Researcher: Which surface does this nanobody cover on its target, glutathione S-transferase N-terminal domain-containing protein 1 from Pseudomonas?

The target sequence is: MAHLIRISDVPRARWIALRDQLAADGWTLIRGGGLDHSWATLHRGEPVIEMQWDNWTEGEITYAQEQAGLIEAQLPEDIRALPKAP

The starting nanobody is: QVQLQESGGGLEQAGDSLRLSCAASGLTFSTAISGWFRQAPGKEREFVAYIFGLSGSTYYTNSVKGRFTISRDNAKNTVYLQMNSLKPEDTAVYYCARYVSIISGGTSGAPTYWGQGTQVTVSS

Co-folded model of the target and the binder:
């Protein structure tokens, strides 16, 4: 099982803006969801960022700890400053 | 050639359990999102469950929470749907699905691959 980094409590508007910014920056975006849940995955070669948003919770971003250096270098400062959990 | 093969469907009574399997052949999808969908007669296909490739996180439609469990076995390239406490309302054709970035390359909301479907019928 890979060690994961999670960034939680991302407001919905910011979650959407981050997803779209990463796609504009060259990450390949796959997205889906339903009535009360949205998700996205962003791929840039081997690195993967998983994103989820739920009507009852704020947004979440998940990626592998071993990829954190590369991924975090491409995240906006306000996102990088958010608390990270395993 | 990528193919998804569902199995395990059948006729059950309310309250019974059933496990669906979806074996994939071709490319390995360890980072892909896998899902189950279902389509009841006269209704549109609806989402049932997702499992995320990296984290293994799961998400369920409300009507199946607490009764259905999605899981996967990466070594067998297989995804499962354990269906407990079946209800007549669960009667449907169940489809497994995969989202794969290698082929889609886009922002599509639709799965890249679908299985052929397996019938689940639940009588009262």
């Amino acid at each position: 099982m890979a060690h994961l980094i999670r960034i939680s409590d991302v407001p919905r508007a910011r979650w959407i803006a981050l997803r779209d910014q990463l796609a504009a920056d060259g990450w390949t975006l796959i997205r889906g969801g339903g009535l009360d849940h949205s998700w996205a995955t962003l791929h840039r070669g081997e690195p993967v960022i998983e994103m989820q948003w739920d009507n009852w919770t704020e947004g979440e971003i998940t990626y592998a700890q071993e990829q954190a250096g590369l991924i975090e270098a491409q995240l906006p400062e306000d996102i990088r400053a958010l608390p990270k959990a395993p | 050639q990528v193919q998804l093969q569902e199995s395990g469907g059948g006729l059950e009574q309310a309250g019974d359990s059933l496990r669906l399997s979806c074996a994939a052949s071709g490319l390995t999808f360890s980072t892909a999102i896998s899902g189950w969908f279902r389509q009841a007669p006269g209704k549109e296909r609806e989402f049932v469950a997702y499992i995320f490739g990296l984290s293994g996180s799961t998400y369920y439609t409300n009507s199946v929470k607490g009764r259905f469990t999605i899981s996967r076995d990466n070594a067998k390239n297989t995804v499962y749907l354990q269906m407990n406490s079946l209800k007549p309302e669960d009667t449907a054709v169940y489809y497994c699905a995969r989202y794969v970035s290698i082929i889609s390359g886009g922002t599509s909301g639709a799965p890249t691959y679908w299985g052929q479907g397996t019938q689940v019928t639940v009588s009262s």

Modeller: Mostly a face made of beta strands. Binder I33 in CDR1, Y50 and F52 in CDR2, and Y99 in CDR3 gather around target W39. CDR2 also reaches target L4, E50 and Y63, while CDR3 lies by target T28, L29, I30 and H43. Numbering runs sequentially along each chain, not by an antibody scheme. All structures here are computed, and every verdict on binding is a prediction from a modelled interface, not a measurement. Each mutant is compared with the reference, the best design so far.

Researcher: What does L54R in CDR2 do?

Modeller: It underperforms in silico. Leucine rests against target L4, E50 and Y63. Arginine keeps the backbone hydrogen bond to E50 and reaches target V48 and the backbone of E46, but leaves L4 and Y63. CDR3 also loses contact with target H43 and L29. The new polar contact probably cannot repay the lost hydrophobic packing.

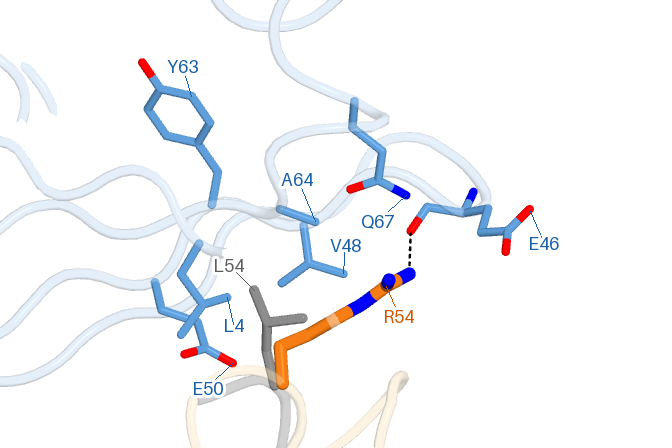
L54R is shown near target L4, E46, V48, E50 and Y63, with the old side chain gray, the new one orange and target residues blue. The close-ups each come from a single predicted structure, whose polar contacts are dashed; the discussion ignores those that don't recur across predictions.

Researcher: And V100I in CDR3?

Modeller: It ranks level with the reference. Valine and isoleucine both just graze target I30, so the extra carbon seems to find nothing to fill.

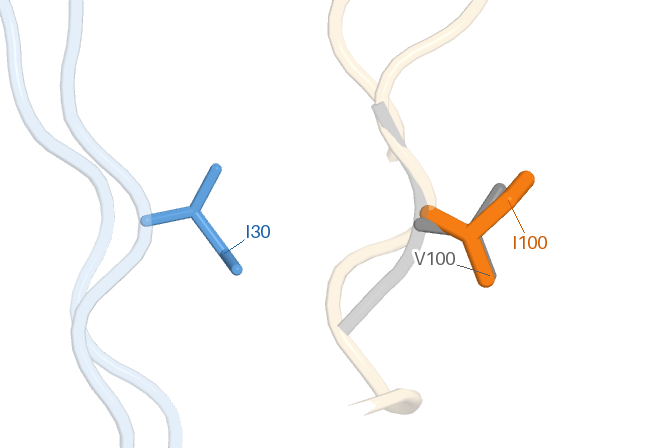
V100I is shown beside target I30.

Researcher: How about G106D, further along that loop?

Modeller: Predicted binding is essentially unchanged. Glycine brushes target T28 and L29, while aspartate brushes only L29, and neighbouring binder T107 loses its packing there. The added charge finds no partner.

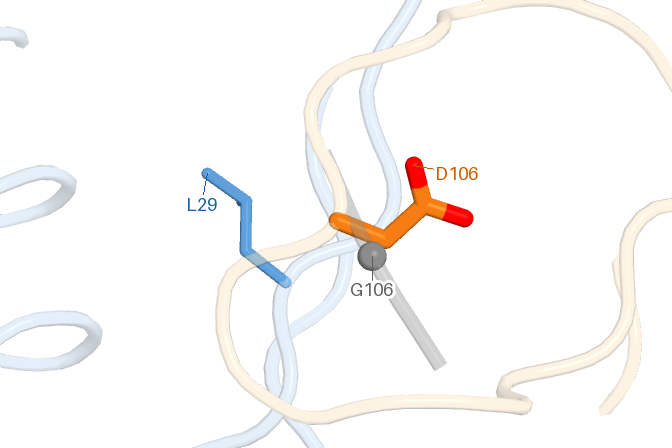
G106D is shown with target L29.

Researcher: What happens with F52M in CDR2?

Modeller: The mutant ranks about even. Methionine covers target W39, E50 and Q52 as phenylalanine does, suggesting that a flexible hydrophobic chain can stand in for the ring. New hydrogen bonds from binder G53 to target E50, and from binder S55 and Y59 to target Q52, bring no net gain.

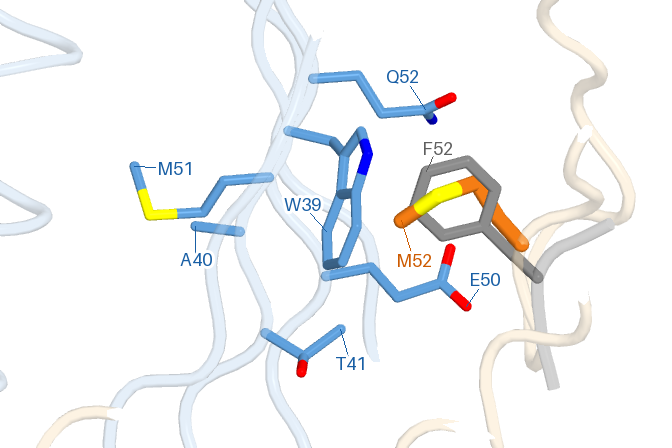
F52M is shown among target W39, T41, E50 and Q52.

Researcher: What about S57R, also in CDR2?

Modeller: No real change in affinity is expected. Serine only skims target R6 and Q52, whereas arginine lies against Q52 and forms salt bridges with target D54 and E60. Binder Y59 gains contact with Q52 as binder F52 loses it. Surface salt bridges may only just cover the cost of displacing water and ordering a long side chain.

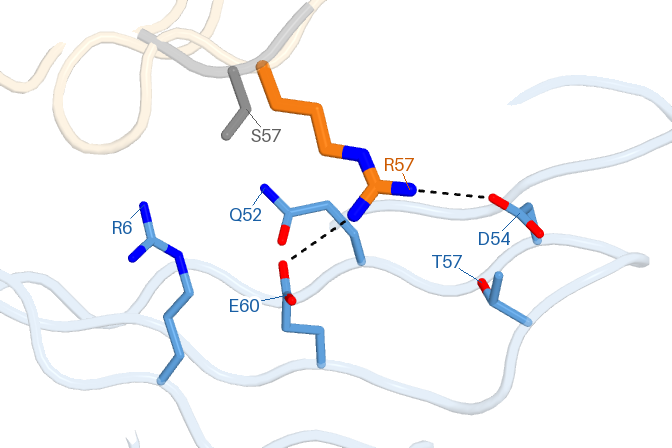
S57R is shown with target R6, Q52, D54 and E60.

Researcher: How does S101A in CDR3 fare?

Modeller: It outperforms the reference in silico and takes its place. Serine sits against target T28, I30 and H43, and alanine retains T28 and H43. No contact is added, so the reason is uncertain. Perhaps a partly buried hydroxyl with no hydrogen-bond partner on the target is better removed.

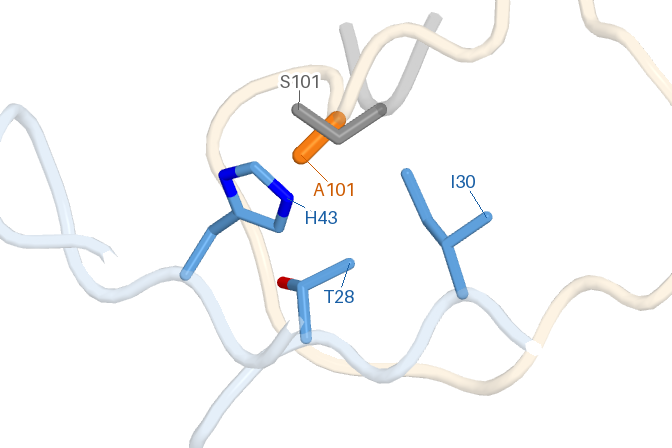
S101A is shown beside target T28, I30 and H43.

Researcher: With A101 in place, what does S57V do?

Modeller: It leaves the ranking where it is. Valine turns a glancing contact with target Q52 into proper packing, but like arginine it earns nothing overall. This position appears tolerant.

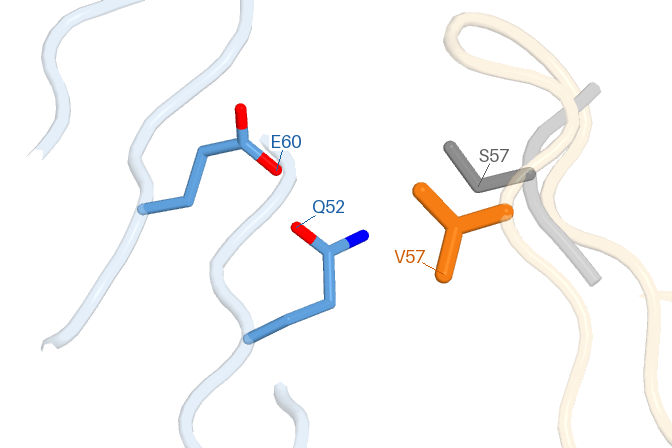
S57V is shown near target Q52 and E60.

Researcher: And Y50N in CDR2?

Modeller: It performs about as well in silico. Tyrosine leans on target W39, which the shorter asparagine scarcely reaches. That aromatic contact looks dispensable in this design, perhaps because other binder residues still cover the tryptophan.

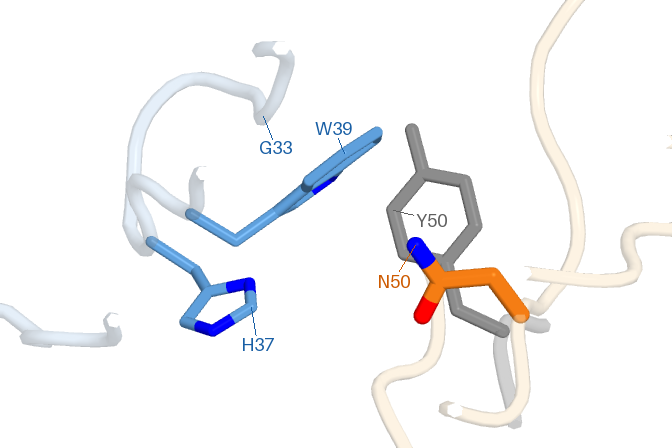
Y50N is shown with target H37 and W39.

Researcher: What comes of S30R in CDR1?

Modeller: It is predicted to strengthen binding greatly, so the reference now carries S30R+S101A. Serine has no lasting contact with the target, while arginine hydrogen-bonds to the backbone of target E46, in a loop. Other contacts rearrange too. Binder A32 replaces I33 against target T41, binder Y50 gains a hydrogen bond to target Q52, and binder A101 leaves target T28. A positive charge plausibly suits this acidic loop, though the rearrangement may also contribute.

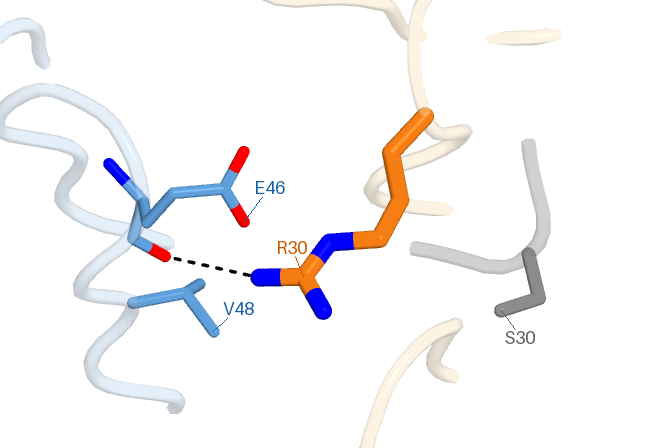
S30R is shown near target E46 and V48, with the old binder laid onto the new pose.

Researcher: How does L54K compare with that reference?

Modeller: It ranks worse. Leucine here nestles among target L4, V48, E50 and Y63. Lysine keeps only E50, through packing and the backbone hydrogen bond. As with arginine, a charged end seems a poor match for this largely hydrophobic patch, even beside a glutamate.

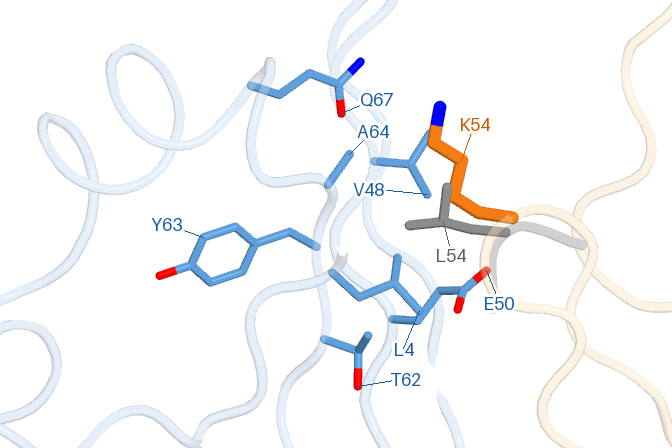
L54K is shown among target L4, V48, E50 and Y63.

Researcher: And the uncharged L54N?

Modeller: That edit is expected to reduce affinity. The backbone bond to target E50 survives, but all of leucine's packing disappears, and binder I33 returning to target T41 does not compensate. Arginine, lysine and asparagine all give up target L4 and Y63, which points to lost hydrophobic contact more than to charge itself.

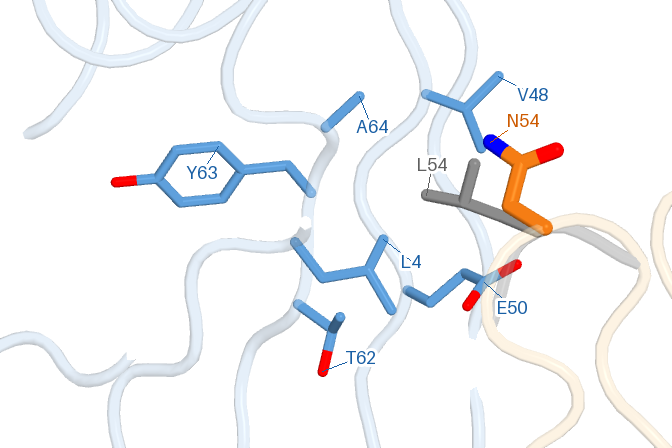
L54N is shown with target L4, V48, E50 and Y63.

Researcher: What does S108W do in CDR3?

Modeller: It underperforms in silico. In the reference, serine pairs backbone to backbone with target L29 and R31, as adjacent strands do. Tryptophan merely grazes R31. Binder G109 picks up a backbone bond to R31, but binder G105 loses its bond to target T28, and G106 and T107 lose their hold on target L29. The bulky ring probably pushes the loop out of register.

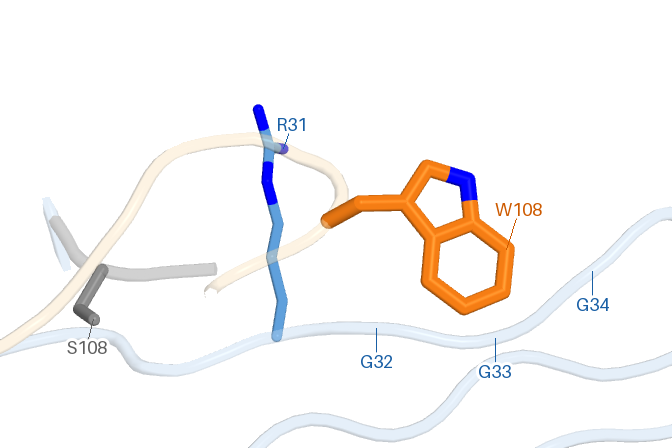
S108W is shown by target R31, G32, G33 and G34, with the old binder laid onto the new pose.

Researcher: What about R30K in CDR1?

Modeller: It ranks on a par with the reference. Lysine loses arginine's hydrogen bond to the backbone of target E46 and makes no persistent contact of its own. That bond is therefore unlikely to explain the gain over serine. The shared positive charge or greater length may matter more, though the contacts do not settle it.

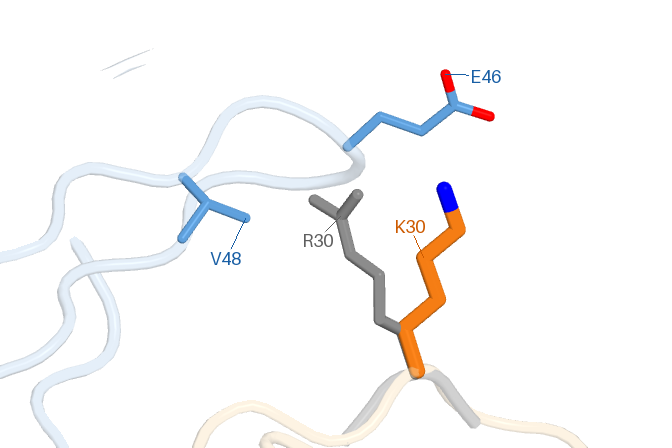
R30K is shown near target E46 and V48.

Researcher: And T107I in CDR3?

Modeller: Expected affinity holds steady. Isoleucine keeps threonine's contact with target L29 and extends to target R31, while binder Y50 loses its hydrogen bond to target Q52. Either these changes offset each other or neither matters much.

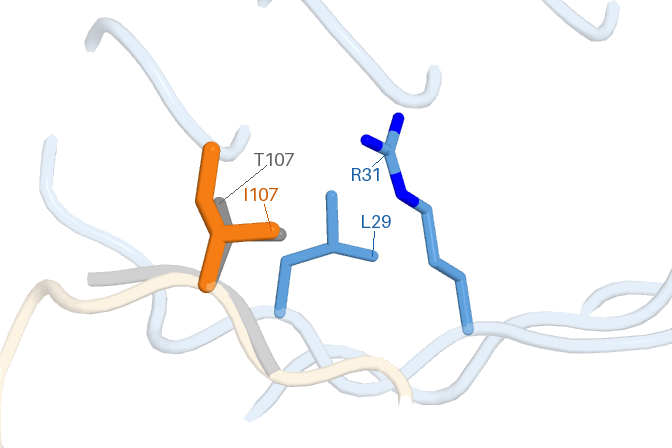
T107I is shown against target L29 and R31.

Researcher: What is the effect of S55D in CDR2?

Modeller: It is predicted to weaken binding sharply. Serine hydrogen-bonds to target E50 through both backbone and side chain. Aspartate forfeits those bonds and, despite a salt bridge with target R6, puts negative charge close to target E50 and E60. Binder G53 and S57 gain hydrogen bonds, but binder Y50, F52 and L54 lose contacts with target Q52, T41 and L4, respectively. Repulsion likely unsettles the whole loop.

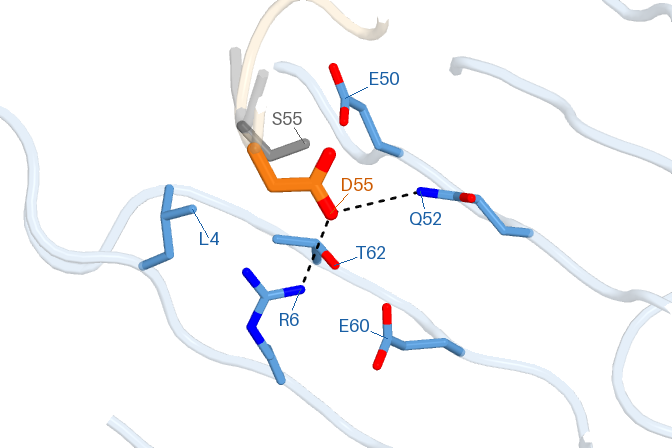
S55D is shown among target R6, E50, Q52 and E60.

Researcher: How does Y99I in CDR3 turn out?

Modeller: It ranks far worse. Tyrosine spans target I30 and W39, whereas isoleucine hardly reaches I30 and misses W39. The binder shifts on the target, losing the backbone bonds from its G105 and G106 to target T28 and L29. Binder S57 also replaces Y50 in bonding to target Q52. The ring seems to brace the pose in a way that a shorter hydrophobic group cannot.

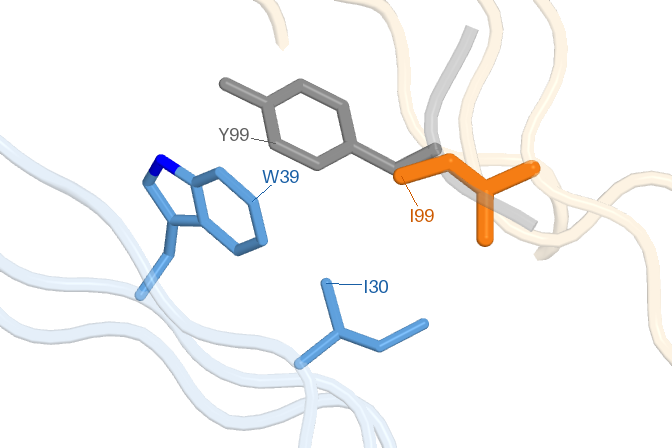
Y99I is shown with target I30 and W39.

Researcher: What about S108T in CDR3?

Modeller: It ties with the reference in silico. Threonine preserves the backbone pairing with target L29 and R31 and adds contact with target I30. The extra methyl group apparently fits, without a clear benefit.

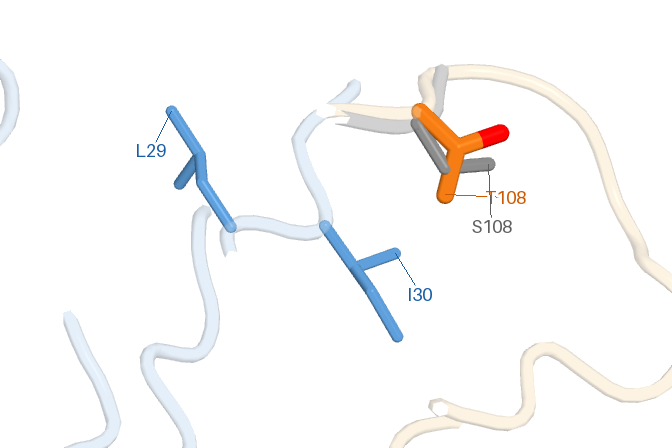
S108T is shown beside target L29 and I30.

Researcher: And S108M?

Modeller: Methionine is expected to reduce affinity. The backbone bonds to target L29 and R31 remain, and binder I33 gains contact with target T41, so the contacts do not explain the drop. Taken with tryptophan and threonine, it suggests a preference for a small, hydroxyl-bearing side chain.

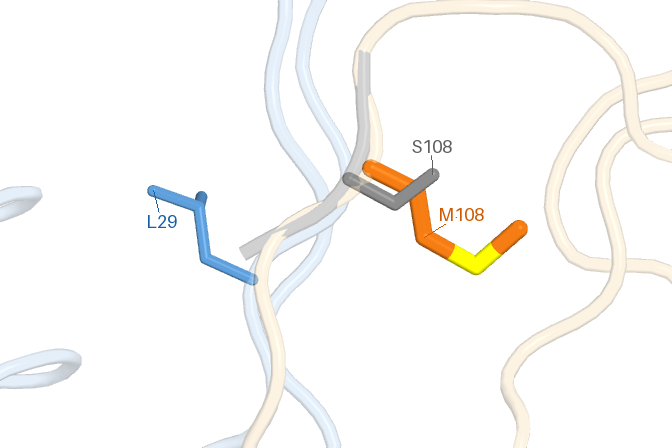
S108M is shown next to target L29.

Researcher: What does I33Y in CDR1 do?

Modeller: It underperforms by a wide margin in silico. Both side chains rest on target W39, and binder F52 even gains contact with target M51. No lost contact accounts for the result, but the larger, polar-tipped ring may crowd the residues around the tryptophan.

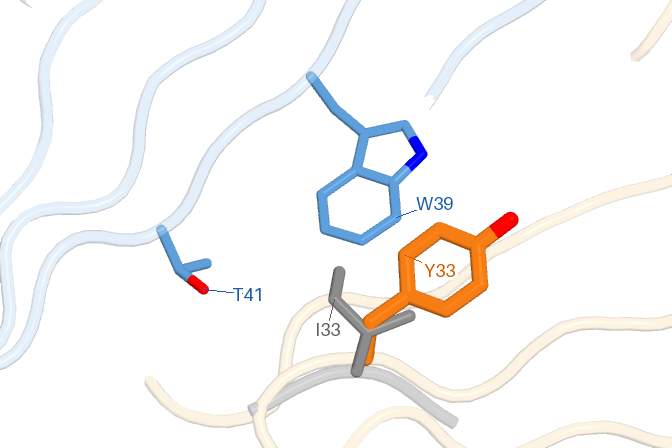
I33Y is shown with target W39 and T41.

Researcher: Which design comes out best overall?

Modeller: S30R+S101A, which ranks far better than the start and has a confidently predicted interface. Its sequence is: QVQLQESGGGLEQAGDSLRLSCAASGLTFRTAISGWFRQAPGKEREFVAYIFGLSGSTYYTNSVKGRFTISRDNAKNTVYLQMNSLKPEDTAVYYCARYVAIISGGTSGAPTYWGQGTQVTVSS

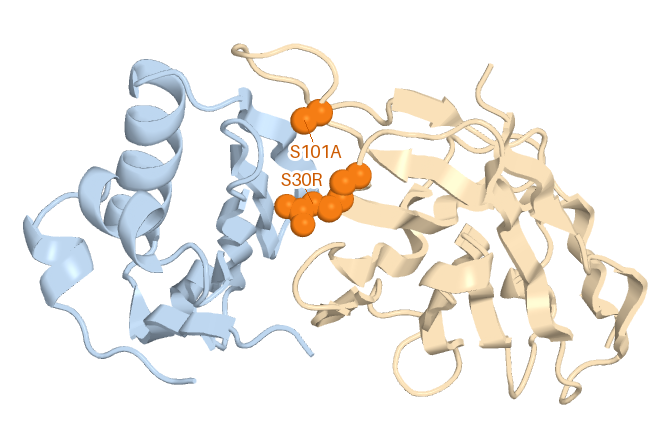
The whole final complex is shown with the target pale blue, the binder pale orange, and the side chains of S30R+S101A as orange spheres.

Researcher: So what does this target want from a binder?

Modeller: The predictions favor a hydrophobic core with precise polar contacts around it. On the binder, that means aromatic Y99 across target I30 and W39, aliphatic I33 on W39, and phenylalanine or methionine at position 52. Binder L54 suits the patch of target L4, V48 and Y63, and neutral S55 suits hydrogen bonding to target E50. They also favor arginine or lysine at binder position 30 near target E46, alanine at 101 against target H43, and serine or threonine at 108, where CDR3 pairs with the backbone of target L29 and R31.

They disfavor charged or polar replacements at binder position 54, negative charge at 55, long or bulky side chains at 108, tyrosine at 33 and loss of the ring at 99. Binder positions 50, 57, 100, 106 and 107 tolerate the edits tried, and added contacts at 57 and 107 bring no predicted gain.